# A minibinder interface on a bacterial thioesterase domain-containing protein

Target, a bacterial thioesterase domain-containing protein: MSENLFIYPLRIHIEDTDFTGIVYHSNYLKFMERARSEWAELVGMGLDYQRSHQIFFVVHSVQLFFLKPARLHEQVEVVSRIKVIGGASLTYDQYLRPRHSPDKILCKAEIKIACTDGMMLPSAVPDAPFLKRVAELLNTL

Starting minibinder, 89 residues: SMQAYLDGRQRLLKMLFPMVVKKYEDDPNFPADLKEAQALVDKIDALLAKAKADPKNAAKYHKQTKANQDQLLDVMLKVAREGKAEANQ

The target site was a largely helical, hydrophobic surface that included Leu5, Leu42, Phe130, Val134, Leu137, Leu138 and Leu141, bordered by polar Asp127, Arg133, Glu136 and Thr140. The binder covered it with helices 1 and 3.

All structures and binding effects described here were predicted by computation, not measured. Each step modified the best design so far, called the parent.

## Helix 1 and its helix 3 neighbours

Step 1 introduced L16A in helix 1, where the leucine had packed against target Leu5, Val134, Leu137 and Leu138. Carrying L16A, the binder was predicted to bind like the parent, which was retained. Ala16 only grazed target Leu137 and Leu138, while binder Leu73 gained contact with target Val134. A full leucine thus appeared dispensable here.

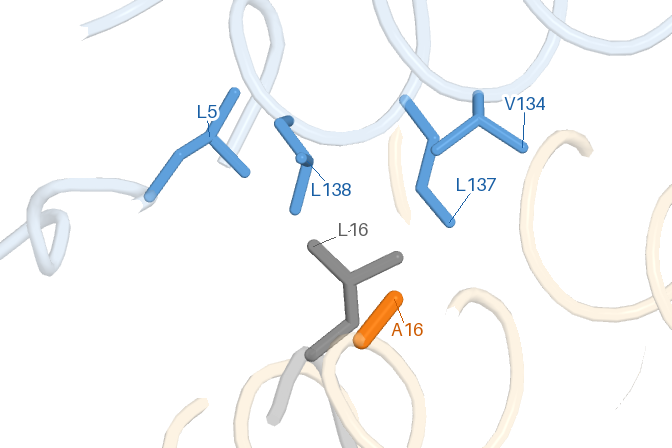
L16A beside target Leu5, Val134, Leu137 and Leu138, with the old side chain gray, the new one orange and target residues blue. Only one of the repeated predictions is pictured each time, with dashes for its possible hydrogen bonds; the description keeps to bonds found in a majority of the models.

Step 2 combined L16W/M19H/L73K. Binder Leu16 had occupied the same hydrophobic patch, Met19 had touched target Glu3, Leu138 and Leu141, and Leu73 in helix 3 had rested on target Phe130 and Arg133. The changes left the modelled hold far looser and were discarded. No reliable binding geometry emerged. Tryptophan may have crowded the patch, or lysine may have been repelled by target Arg133, but neither was tested alone.

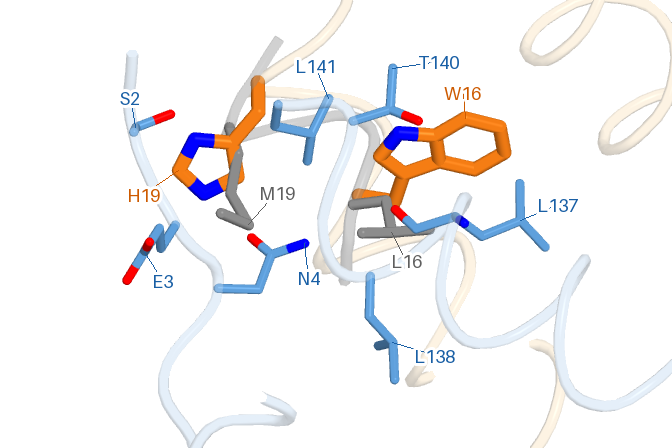
L16W and M19H near target Glu3, Asn4, Leu137, Leu138 and Leu141.

In step 3, L13W/M19H/D74W replaced binder Met19 again, together with Leu13, which had lain against target Phe130, and Asp74, which had formed a salt bridge from helix 3 to target Arg133. For this variant, predicted binding strength shrank sharply, and the parent stood. The binder could not be placed with confidence. Excess bulk and loss of the salt bridge were both plausible causes.

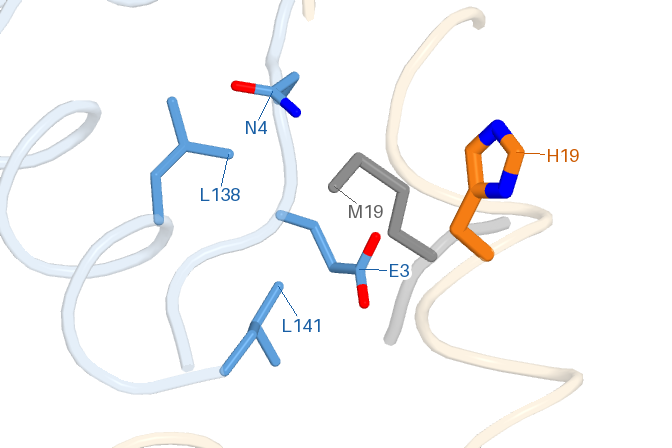
M19H, laid onto the parent's pose, near target Glu3, Asn4, Leu138 and Leu141.

Step 4, L12Y, altered a helix 1 leucine seated among target Leu5, Val43 and Val134. Relative to the parent, computed binding deteriorated severely, so leucine was kept. No dependable complex was obtained, suggesting that this nonpolar recess could not accommodate a larger ring bearing a hydroxyl.

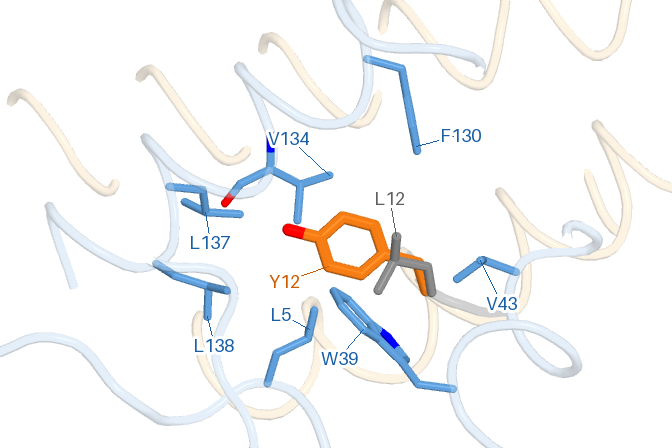
L12Y, laid onto the parent's pose, among target Leu5, Trp39, Val43, Phe130 and Val134.

Step 5 tested M19H alone, replacing the methionine beside target Glu3, Leu138 and Leu141. The predicted effect on binding was probably neutral, and the change was not adopted. His19 hydrogen-bonded to the backbone of target Asn4 and packed against target Asn4 and Leu5, apparently an even trade. This implicated the accompanying changes in the losses of steps 2 and 3.

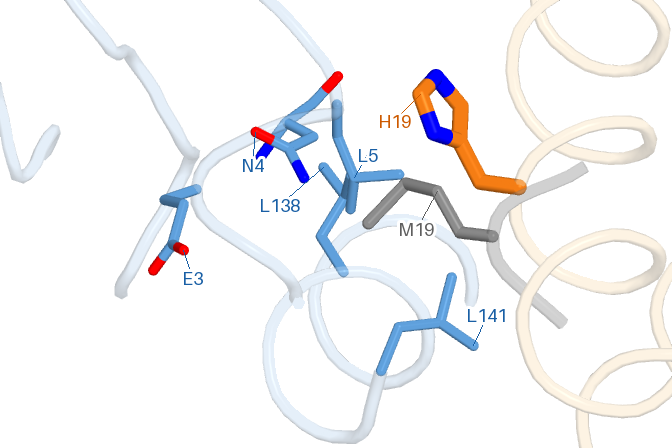
M19H with target Glu3, Asn4, Leu5, Leu138 and Leu141.

Step 6 applied R9W/M15E/D70N. Binder Arg9 had paired with target Asp127 and leaned on Phe130; binder Met15 had touched target Phe6 and Leu42; and Asp70 in helix 3 had scarcely reached target Arg133. The set did not appreciably alter the predicted association and was dropped. Trp9 packed against target Phe130 and Leu131, while Glu15 and Asn70 hydrogen-bonded to target Ser2 and Arg133, respectively. Binder Lys66 took over the salt bridge to target Asp127, so gains may have balanced losses.

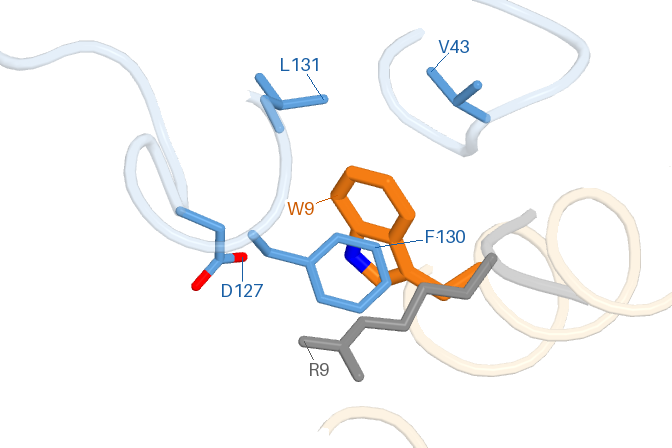
R9W with target Val43, Asp127, Phe130 and Leu131.

Step 7, D70S, shortened the same aspartate at the fringe of target Arg133. Carrying D70S, the binder was expected to bind much like the parent, which remained in place. Ser70 hydrogen-bonded to that arginine through both backbone and side chain, but such bonds may have gained little over those to water.

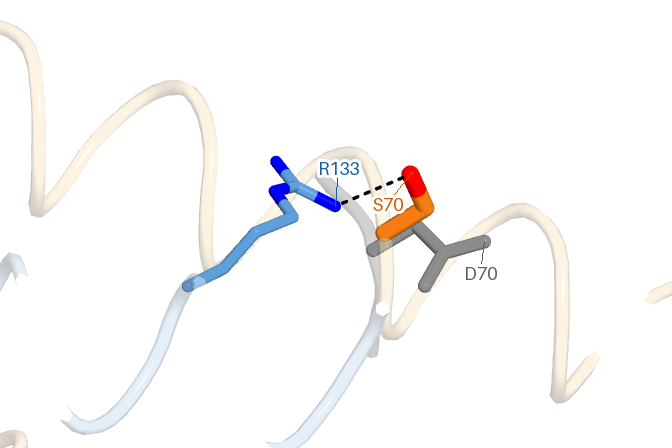
D70S beside target Arg133.

Step 8 introduced Y5L/L16I/M19A along helix 1. Binder Tyr5 had packed against and hydrogen-bonded to target Asp127, while binder Leu16 and Met19 had covered the patch around target Leu138. The changes left the modelled hold tighter, and the variant became the parent. Binder Leu5 still touched target Asp127, without the hydrogen bond; Ile16 met target Leu5, Leu137 and Leu138; and Ala19 only brushed target Leu5. More compact side chains may have let the helix settle better, although the contacts offered no clear explanation and no single change could be credited.

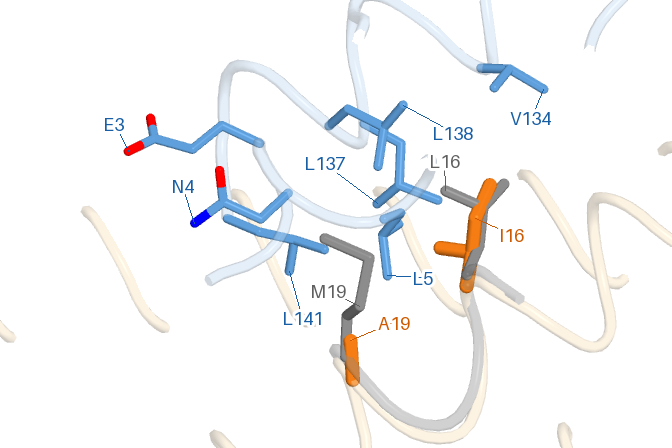
L16I and M19A near target Leu5, Val134, Leu137, Leu138 and Leu141.

## Helix 3 along target Arg133 to Thr140

Step 9 combined R9E/D70E/L73F. In the new parent, Arg9 and Asp70 had formed salt bridges with target Asp127 and Arg133, respectively, and binder Leu73 had contacted target Phe130, Arg133 and Val134. For this variant, predicted binding strength declined, and it was set aside. Glu70 and Phe73 kept their predecessors' partners, but the binder shifted and its Arg11 lost contact with target Leu42. Glu9 hydrogen-bonded to the backbone of target Asp127 while bringing like charges together, a possible contributor to the decline.

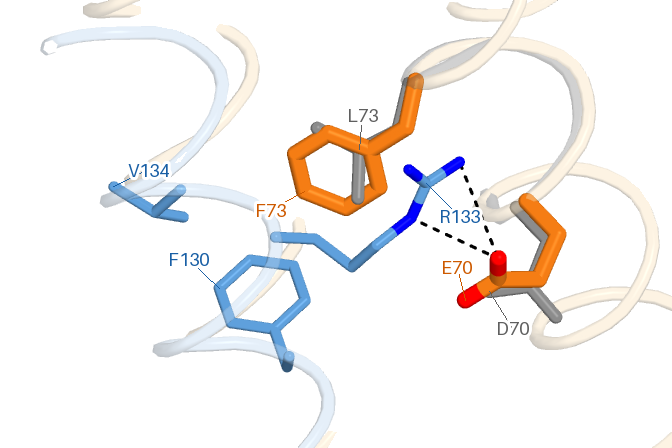
L73F and D70E near target Phe130, Arg133 and Val134, with the parent laid onto the new pose.

Step 10, D74S, replaced the binder's other aspartate paired with target Arg133. Relative to the parent, computed binding deteriorated greatly, so aspartate stayed. The variant had no well-defined placement on the target. Because the change was made alone, it pointed to this salt bridge as an anchor that a short, neutral side chain could not replace.

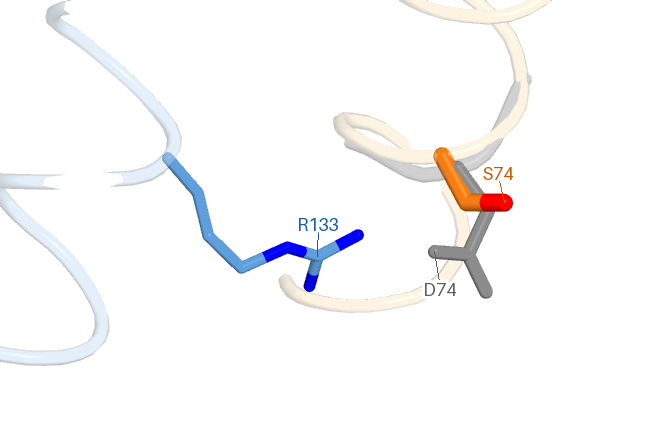
D74S, laid onto the parent's pose, beside target Arg133.

Step 11 made K84R near the end of helix 3, where lysine had rested on target Thr140. The prediction was a probable wash, and lysine was retained. Arg84 kept that contact and added hydrogen bonds to the backbone of target Asn139 and Thr140, perhaps too exposed at this edge to matter.

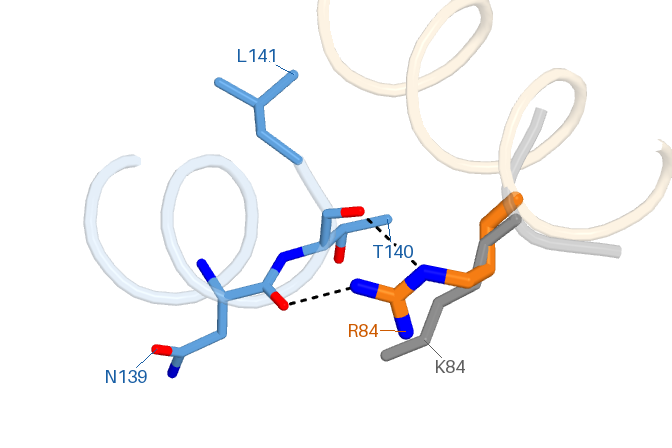
K84R with target Asn139, Thr140 and Leu141.

Step 12, R81H, exchanged the helix 3 arginine that had formed a salt bridge with target Glu136. It did not noticeably alter the modelled association, and the parent was kept. His81 hydrogen-bonded to that glutamate and packed against both it and target Thr140, which may have compensated for the ion pair.

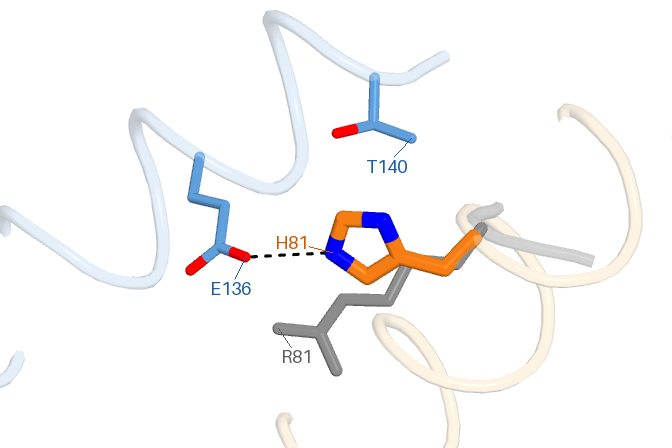
R81H with target Glu136 and Thr140.

Step 13 introduced A80D in helix 3, where alanine had touched target Thr140 and Leu141. Carrying A80D, the binder was predicted to bind better than the parent and replaced it. Asp80 lay against target Leu137 and Leu141 and hydrogen-bonded to target Thr140, whose backbone also gained a bond from binder Lys84. The carboxylate probably suited this boundary of the hydrophobic patch because a polar partner was within reach.

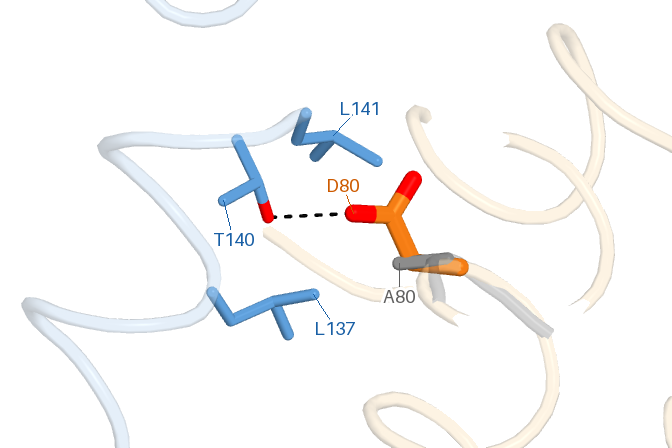
A80D with target Leu137, Thr140 and Leu141.

## The interface rim and the supporting helix

Step 14, A4P, changed a residue near the start of helix 1 that had only skimmed target Gly44. It left the predicted hold tighter and was carried forward. Pro4 made just glancing contact with target Val43 and Gly44, but binder Leu5 moved from target Asp127 to target Tyr49. Proline is often tolerated in a helix's first turn, and here it may have steered the adjacent leucine toward a more hydrophobic partner.

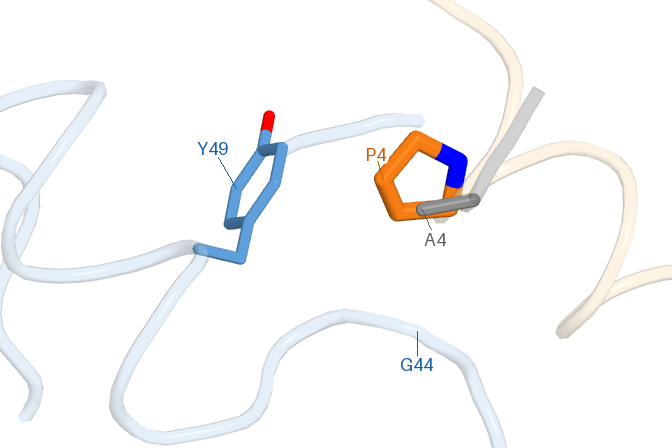
A4P near target Gly44 and Tyr49.

Step 15 placed A46G in helix 2, where alanine had made no lasting contact with the target. For this variant, computed binding strength persisted, and the parent stood. Gly46 likewise had no steady partner, which probably explained the indifference, although binder Lys23 gained contact with target Leu141.

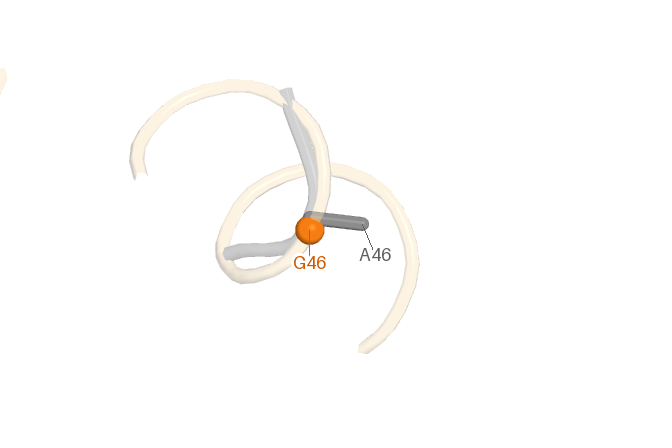
A46G, with no target residue close enough to be drawn.

Step 16 revisited K84R, now replacing a lysine that both touched target Thr140 and hydrogen-bonded to its backbone. Relative to the parent, predicted binding was essentially unchanged, and lysine again stayed. Arg84 preserved the packing but not the hydrogen bond, suggesting that this bond contributed little.

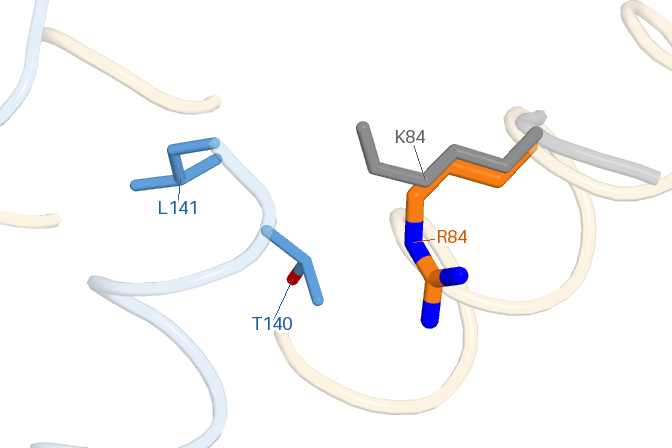
K84R with target Thr140 and Leu141.

Step 17, D80P, replaced the aspartate that had packed against target Leu137 and Thr140 and hydrogen-bonded to the latter. The prediction indicated a large impairment, and the change was rejected. Pro80 touched only target Thr140, binder Lys84 lost its grip on that residue, and binder Ile16 parted from target Val134. Besides removing a hydrogen-bonding group, proline this far into helix 3 probably distorted it.

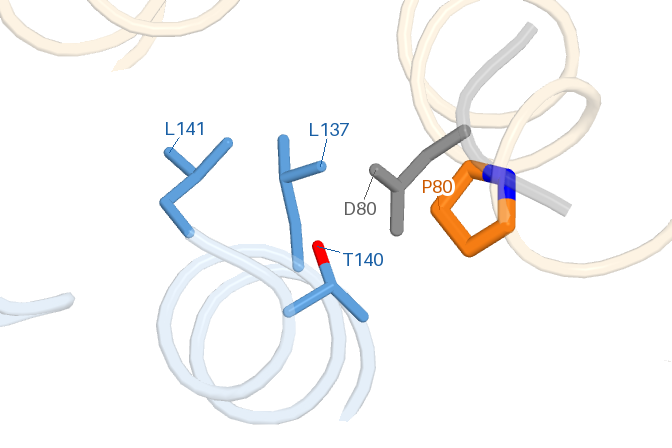
D80P with target Leu137, Thr140 and Leu141.

## The interface as a whole

The best design arose in step 14. It carried A4P/Y5L/L16I/M19A/A80D and was predicted to bind far better than the starting design, with a confidently modelled interface.

Final sequence: SMQPLLDGRQRLLKMIFPAVVKKYEDDPNFPADLKEAQALVDKIDALLAKAKADPKNAAKYHKQTKANQDQLLDVMLKVDREGKAEANQ

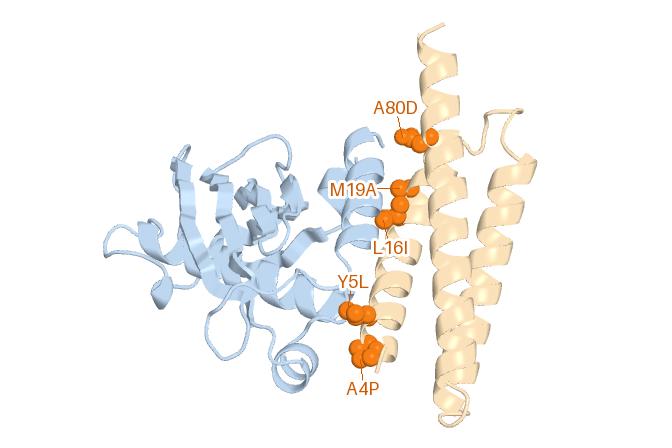
The final complex, with the target pale blue, the binder pale orange and side chains that differ from the start as orange spheres.

The predictions favored an aliphatic binder face, formed by Leu12, Leu13, Ile16, Leu73, Met76 and Leu77, over target Phe130, Val134, Leu137 and Leu138. Around it they favored complementary polar residues: above all binder Asp74 against target Arg133, along with binder Asp80 against target Thr140. Binder Arg9 and Arg81 matched target Asp127 and Glu136 but appeared replaceable. Proline at binder position 4 was favored beside leucine at 5; positions 16 and 19 tolerated alanine, and 84 accepted either lysine or arginine.

The predictions argued against tyrosine at binder position 12, loss of the acid at 74 and proline at 80. Less certainly, because they were tested only in combination, they disfavored tryptophan at 13 or 16, lysine at 73, and glutamate at 9 facing target Asp127.